# Mutating a nanobody against a DUF2249 protein

The target is a DUF2249 domain-containing protein from *Rhodospirillum rubrum*.

Target sequence: MDDDTSPDLDLRGLAPPAPMVAILTRIDEGRATAPFTVTLPHYPAPLFEELERRGWDADVLSVGLDGARLRLFPARRR

Starting nanobody sequence: QVQLQESGGGLVQPGGSLTLSCAASGYTQGIDWMGWFRQAPGKENEGVAAIVNYKGKTTYADSVKGRFTISRDNAKDTVYLRMNSLKPEDTAIYYCASLIWNYDTYTSEFYWGQGTQVTVSS

Predicted structure:
């Protein structure tokens, strides 16, 4: 039961900055089911601060030549 | 230009330990991700362990969890891979890698070391 059954959003094929915009728009519009997993074409260094501003956090699941995979989730309350 | 220099590889018996290090130089902005990949004969390149700049989060391949530990020095320009309980299947060339974000293209760029051989054999 520890397997992640969250939606997986594959954003590879999108030109920068569209992958990060898609993630943040999904969160800002209240459409994100938490947690959810994203696959991006590049490791998204600036994303983490933007998630933090919105009360979200991420775990880095993998990074490779074909992109990065992250699990995104609301940060615990203060 | 970013340069990565690995050291610490060698020959060790099964059950033994090694610590690899990777020193980065020539960077003009912070390194966002540093980690280790390995390639064994006849196998694809495999991510082993990494540490991200954001909150120092670490990740590990399932095959090395509990046996390998990645850490970095306070200056964040050197990472270490402590490898314990080594097995013959850990034999590979180990490559240090780093990622730096390009704010003009909104992409991350890989920078690679030349690799260091680790051989686990009786």
């Amino acid at each position: 039961m520890d397997d992640d059954t969250s939606p997986d959003l594959d954003l590879r094929g999108l030109a920068p900055p569209a992958p990060m915009v898609a993630i943040l728009t999904r969160i800002d519009e209240g459409r994100a089911t938490a947690p959810f997993t994203v696959t991006l074409p590049h490791y998204p260094a600036p994303l983490f601060e933007e998630l933090e501003r919105r009360g979200w956090d991420a775990d880095v699941l993998s990074v490779g030549l074909d992109g990065a995979r992250l699990r995104l989730f609301p940060a615990r309350r203060r | 230009q970013v340069q990565l220099q690995e050291s610490g590889g060698g020959l060790v018996q099964p059950g033994g330990s090694l610590t690899l290090s990777c020193a980065a130089s020539g960077y003009t902005q912070g390194i966002d991700w540093m980690g280790w990949f390995r390639q064994a004969p006849g196998k694809e390149n495999e991510g082993v362990a990494a540490i991200v700049n954001y909150k120092g989060k670490t990740t590990y391949a399932d095959s090395v969890k509990g046996r390998f530990t990645i850490s970095r020095d306070n200056a964040k320009d050197t990472v270490y891979l402590r490898m314990n309980s080594l097995k013959p299947e850990d034999t590979a060339i180990y490559y240090c890698a780093s990622l730096i974000w390009n704010y003009d293209t909104y992409t991350s760029e890989f920078y690679w070391g030349q690799g260091t051989q680790v051989t686990v054999s009786s």

Every structure and outcome here is a computational prediction, untested by experiment.

## W33I and Y54E

The mutant carrying W33I and Y54E is predicted to bind far less strongly than the starting sequence. Beforehand, the binder's Trp33 in CDR1 rests against target Tyr43 and Val63, while its Tyr54 in CDR2 lies against target Phe48. With both aromatic rings gone, the nanobody has no reliable placement on the target. Either mutation could be responsible, and the starting design remains the parent sequence.

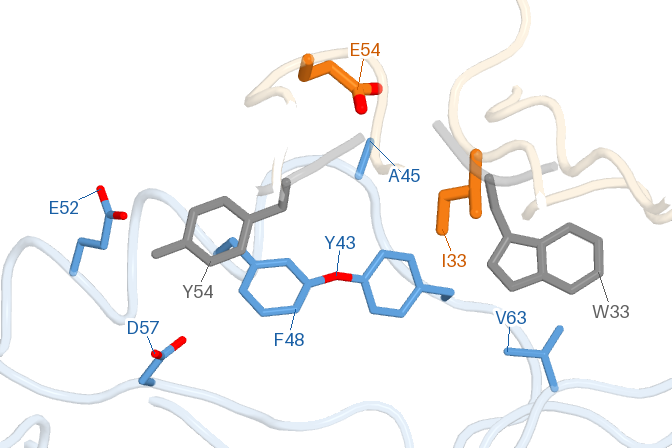
W33I and Y54E near target Tyr43, Phe48 and Val63, with old side chains in gray, new ones in orange and target residues in blue. Here and below, any dashes link polar atoms that lie close in one sampled model; only those that persist from model to model count as bonds in the text.

## W33L

W33L outperforms the parent sequence in predicted binding. Leucine meets the same target residues as tryptophan, Tyr43 and Val63. Elsewhere, binder Thr59 gains a hydrogen bond to the backbone of target Leu61, and binder Ser108 stops packing against target Tyr43. A smaller hydrophobic side chain may let the surfaces settle together more comfortably. W33L is carried forward.

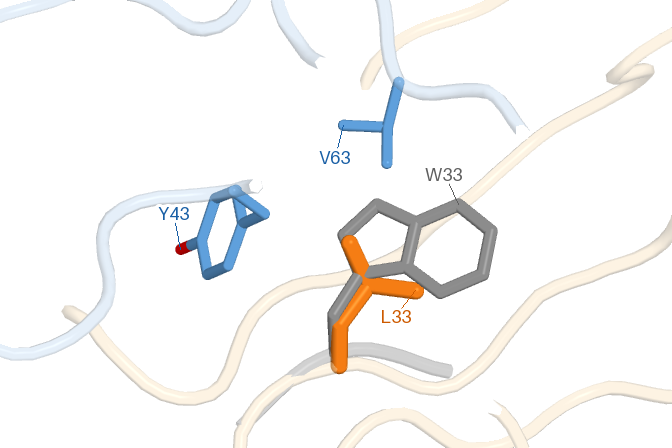
W33L beside target Tyr43 and Val63.

## Y106W

For binding to the target, Y106W is computed to be neutral. The binder's Tyr106, in CDR3, only grazes target Pro16 and Pro17, whereas tryptophan lies against Pro16, Met20 and Pro46. Binder Lys57 also picks up packing with target Ala58, but binder Trp101 loses target Met20. The new ring may partly take over its neighbor's surface, for little net gain. The parent sequence keeps tyrosine.

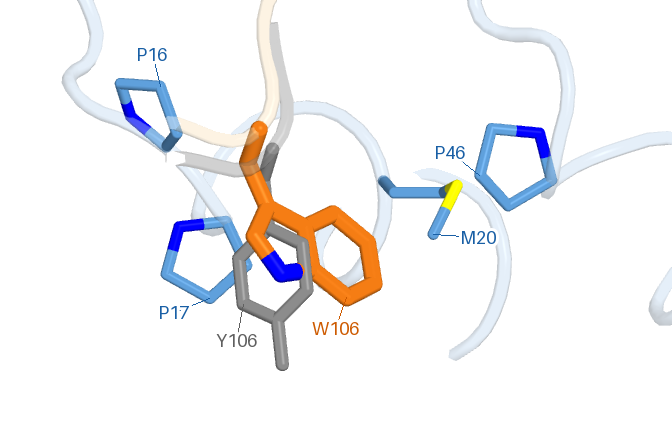
Y106W with target Pro16, Pro17, Met20 and Pro46.

## V52Q

Applied to the parent sequence, V52Q is predicted to favor binding. Valine at this CDR2 position offers target Tyr43 only nonpolar contact. Glutamine keeps the packing and adds a hydrogen bond to that tyrosine.

Nearby, binder Tyr54 gains contact with target Glu49 and binder Lys55 forms a salt bridge with target Glu52, although binder Thr59 loses its bond to target Leu61. The benefit could come from the new hydrogen bond, the loop's closer engagement with the target helix, or both. V52Q joins the parent sequence.

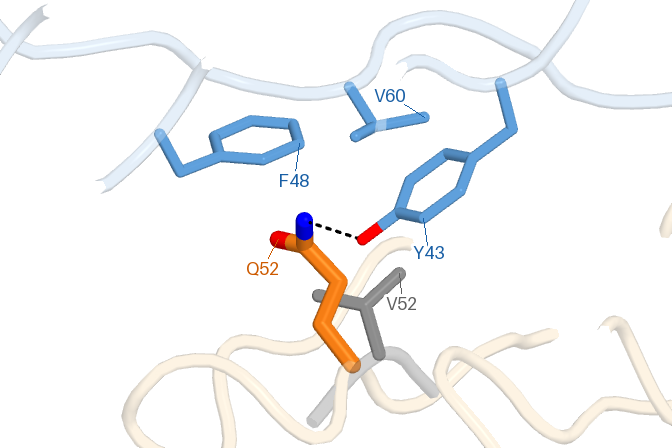
V52Q among target Tyr43, Phe48 and Val60.

## L33H and Y54F

With L33H and Y54F, the nanobody is expected to bind much more weakly than the parent sequence. Histidine still touches target Tyr43 and Val63, but brings a polar ring to a largely hydrophobic spot. Phenylalanine stays against target Phe48, Glu49 and Glu52, but lacks the hydroxyl that hydrogen bonds to Glu52.

Binder Phe37 also loses target Val63 and Gly64, and binder Gln52 stops packing against target Tyr43. New contacts from binder Leu99 and Ser108 apparently do not compensate. The two mutations' effects cannot be separated, and neither is kept.

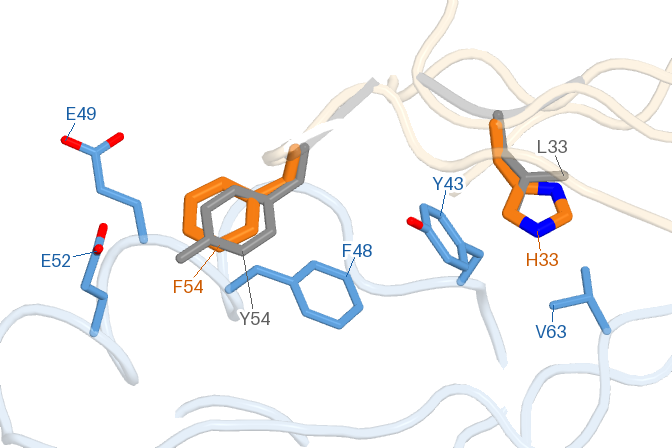
L33H and Y54F with target Tyr43, Phe48, Glu49, Glu52 and Val63.

## D32S

In the predictions, D32S underperforms the parent sequence. The binder's Asp32, in CDR1, sits against target Ala45, while serine touches target Tyr43 instead. Aspartate's charge or reach may matter, but this small exchange of contacts does not clearly explain the drop. Asp32 stays.

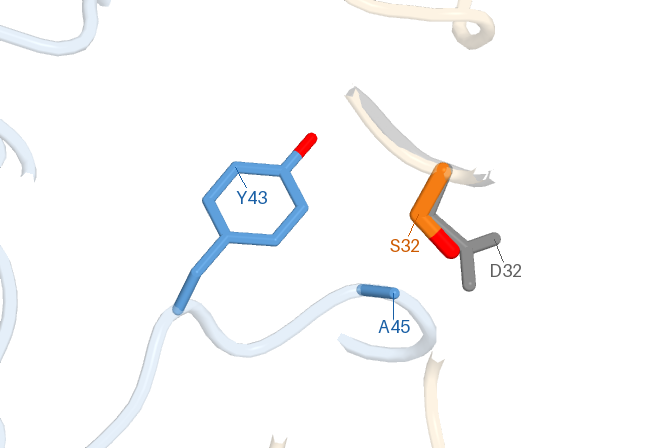
D32S near target Tyr43 and Ala45.

## Q52L and Y106L

Together, Q52L and Y106L are neutral for modelled binding. Binder Leu52 gives up the hydrogen bond to target Tyr43 but nestles among Tyr43, Phe48 and Val60. Binder position 106 shifts from target Pro17 to Pro16, and binder Tyr54 loses target Glu49. Broader hydrophobic contact may substitute for the hydrogen bond, though the second mutation makes that uncertain. The parent sequence is unchanged.

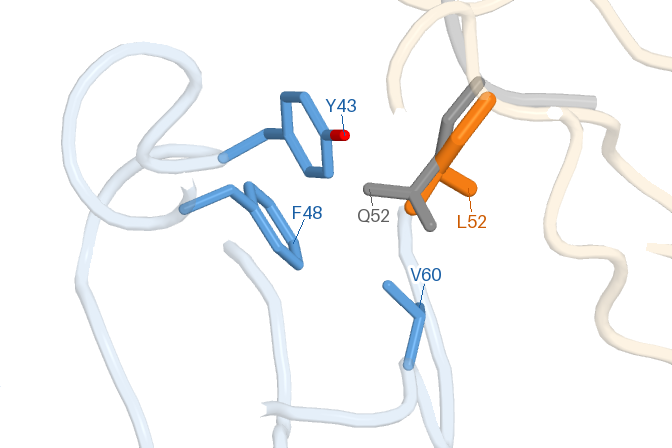
Q52L among target Tyr43, Phe48 and Val60.

## S108R

Introducing S108R strongly disfavors predicted binding. The binder's Ser108, in CDR3, hydrogen bonds to the backbone of target Tyr43, which implies a close approach. The arginine mutant yields no trustworthy bound arrangement, so its contacts are unknown. A long, charged side chain plausibly cannot fit where serine does. The mutation is dropped.

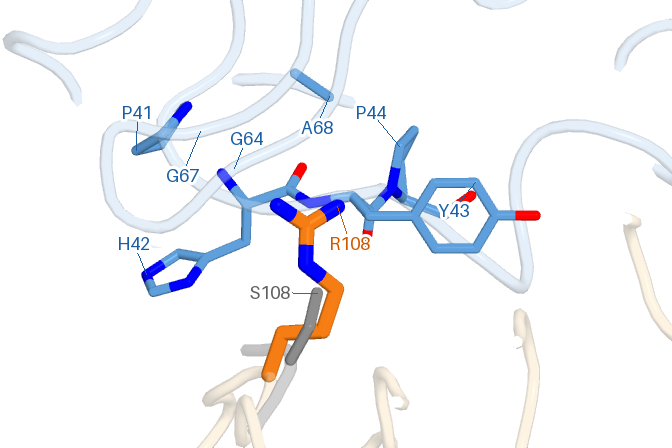
S108R laid onto the parent sequence's pose, near target His42, Tyr43 and Pro44.

## Y106M and F110W

The mutant with Y106M and F110W is predicted to bind more strongly than the parent sequence. Both positions lie in the binder's CDR3. Methionine keeps tyrosine's contact with target Pro17. Tryptophan retains phenylalanine's contacts with target Gly64 and Leu65, and its larger ring extends to Val63. That added coverage is a plausible explanation, but neither mutation is tested alone. Both are carried forward.

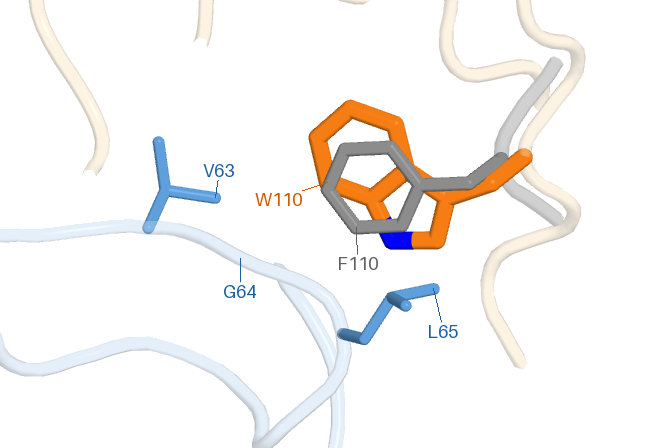
F110W beside target Val63, Gly64 and Leu65.

## L99I

Set against the parent sequence, L99I comes out ahead in computed binding. Leucine and isoleucine at this CDR3 position both lean on target Tyr43. Meanwhile, binder Leu33 loses target Val63, and binder Phe37 loses target Gly64. The contacts do not explain the improvement, although isoleucine's branching close to the backbone might steady the base of the loop. L99I is kept.

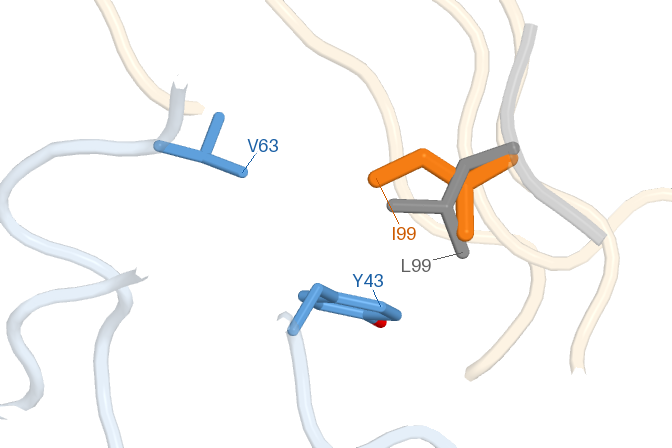
L99I with target Tyr43 and Val63.

## Y103F

Y103F is predicted to be neutral for binding. With or without its hydroxyl, this ring in the binder's CDR3 rests on target Pro46. Aromatic faces pair well with proline, so the ring probably supplies what matters here. The parent sequence retains Tyr103.

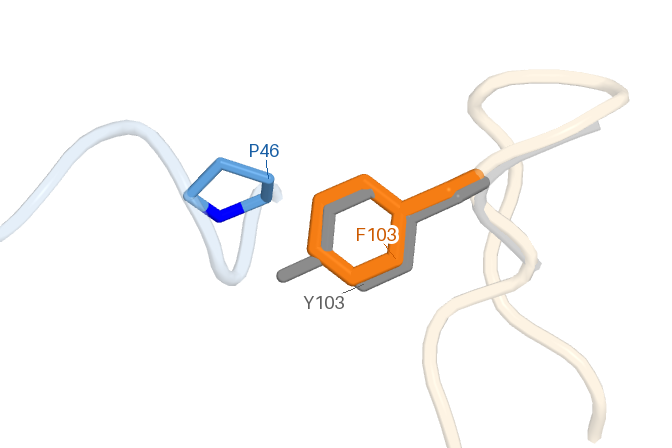
Y103F beside target Pro46.

## Y54E

Applied alone to the parent sequence, Y54E disfavors modelled binding. Binder Tyr54 covers target Phe48 and Glu49 and hydrogen bonds to Glu52. Glutamate makes no lasting contact, and binder Gln52 also loses its packing against target Tyr43. Besides removing the ring, the mutation puts a negative charge near an acidic helix, which probably repels it. Tyr54 stays.

The drop is milder than with W33I and Y54E together, but the parent sequences differ, so this does not isolate the effect of W33I.

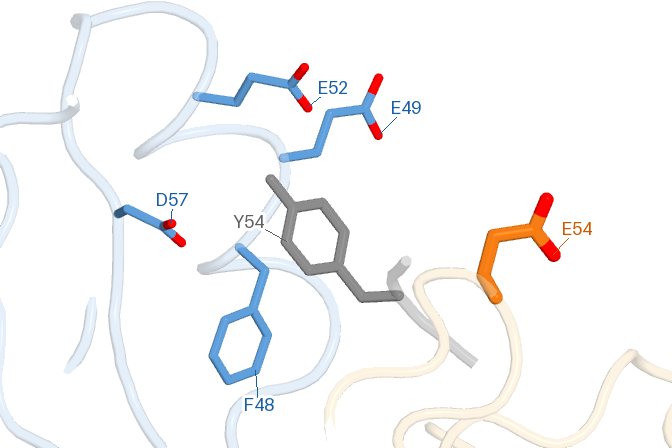
Y54E near target Phe48, Glu49, Glu52 and Asp57.

## S108W

The S108W mutant is expected to bind far less strongly than the parent sequence. Tryptophan touches target Pro16, His42 and Tyr43, but forfeits serine's hydrogen bond to the Tyr43 backbone. Binder Trp101 also loses target Met20 and Pro44, and binder Tyr54 loses target Glu49. As with arginine, bulk seems to be the problem, here making local contacts at the expense of others. Serine is retained.

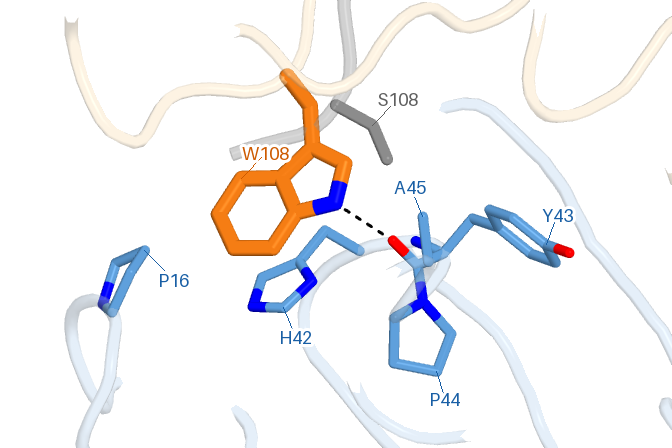
S108W with target Pro16, His42, Tyr43, Pro44 and Ala45.

## S108N

S108N roughly matches the parent sequence in predicted binding. Asparagine preserves the hydrogen bond to the backbone of target Tyr43 and adds packing against His42 and Tyr43, while binder Met106 gains target Pro16. Taken with arginine and tryptophan, this suggests that the position tolerates a compact polar residue that keeps the bond. The extra contacts bring no clear advantage, and Ser108 stays.

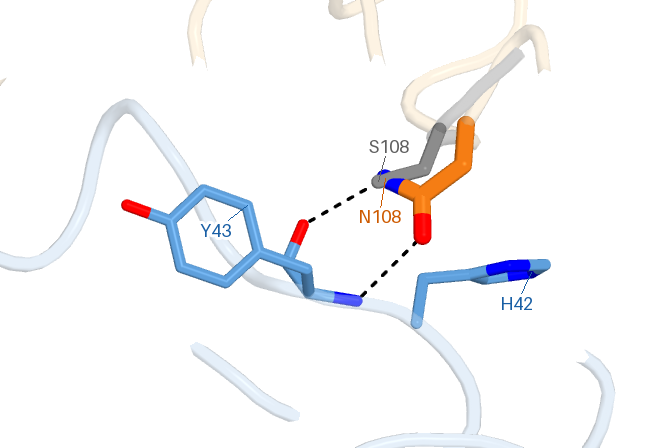
S108N beside target His42 and Tyr43.

## Q52W

For predicted binding, Q52W is highly detrimental. Tryptophan lies against target Tyr43, Asp59 and Val60, giving up glutamine's hydrogen bond to Tyr43 and its contact with Phe48. Binder Tyr54 and Lys55 both switch from target Glu52 to target Asp57, and Tyr54 loses target Glu49. Although binder Leu33 regains target Val63, the large ring appears to pull CDR2 out of its arrangement along the helix. The mutation is discarded.

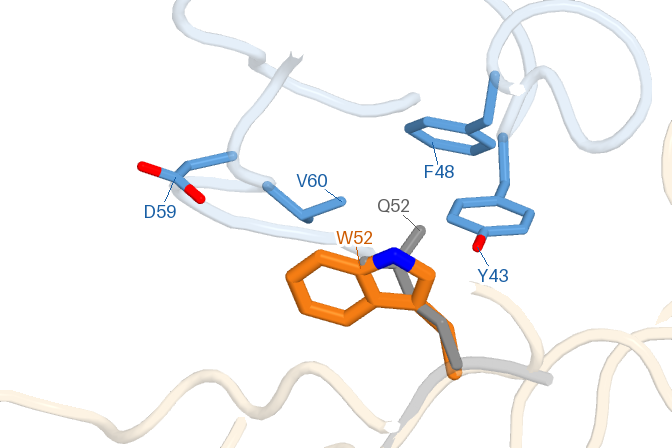
Q52W among target Tyr43, Phe48, Asp59 and Val60.

## D32E and L33D

Made together, D32E and L33D sharply disfavor computed binding. In the parent sequence, binder Asp32 meets target Ala45 and binder Leu33 meets target Tyr43, but the mutant cannot be placed on the target with any certainty. Replacing leucine with a charge beside an aromatic ring is likely costly, though the longer side chain at position 32 may contribute too. Neither mutation is kept.

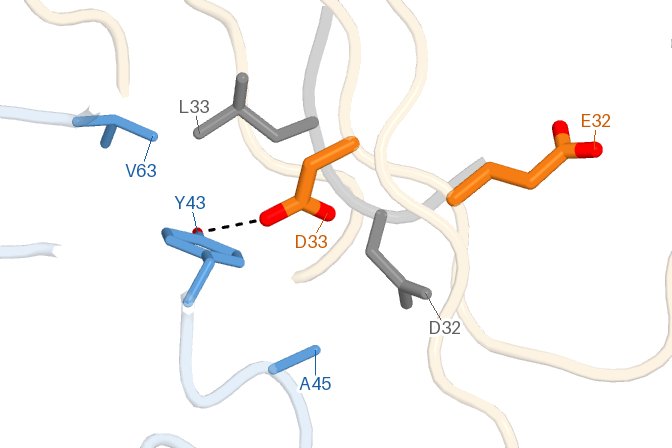
D32E and L33D near target Tyr43, Ala45 and Val63.

## The resulting nanobody

The best design carries W33L, V52Q, L99I, Y106M and F110W, and its predicted binding is far better than that of the starting sequence.

Final sequence: QVQLQESGGGLVQPGGSLTLSCAASGYTQGIDLMGWFRQAPGKENEGVAAIQNYKGKTTYADSVKGRFTISRDNAKDTVYLRMNSLKPEDTAIYYCASIIWNYDTMTSEWYWGQGTQVTVSS

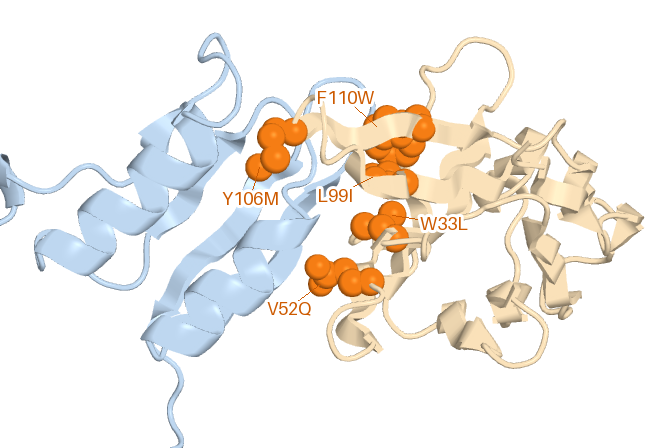
The whole final complex, with the target in pale blue, the binder in pale orange and the side chains that differ from the start as orange spheres.

## What this target wants from a binder

The predictions favor a binder that surrounds target Tyr43 with modestly sized side chains. That means aliphatic Leu33 and Ile99, glutamine or perhaps leucine at position 52, and serine or asparagine at position 108 to hydrogen bond with the tyrosine's backbone. Alongside them, aspartate is preferred to serine at binder position 32.

Large rings belong farther out in the modelled interface. Binder Trp101 covers target Met20 and Pro44 through Pro46, and either tyrosine or phenylalanine at binder position 103 meets that same Pro46. Binder Trp110, introduced together with Met106, spans target Val63 through Leu65. Position 106 itself appears tolerant.

The target's acidic side is met by hydrogen bond donors and positive charge. Binder Tyr54 rests on target Phe48 and bonds to target Glu52. Binder Lys55 pairs with that glutamate and binder Lys57 with target Asp57 and Asp59, though neither lysine is tested by mutation.

The predictions argue against bulk at binder position 108, tryptophan at 52 and glutamate at 54. Less certainly, since the evidence comes from paired mutations, they also argue against polar or charged residues at 33. A larger side chain that gains contacts by displacing those of its neighbors shows no predicted benefit here.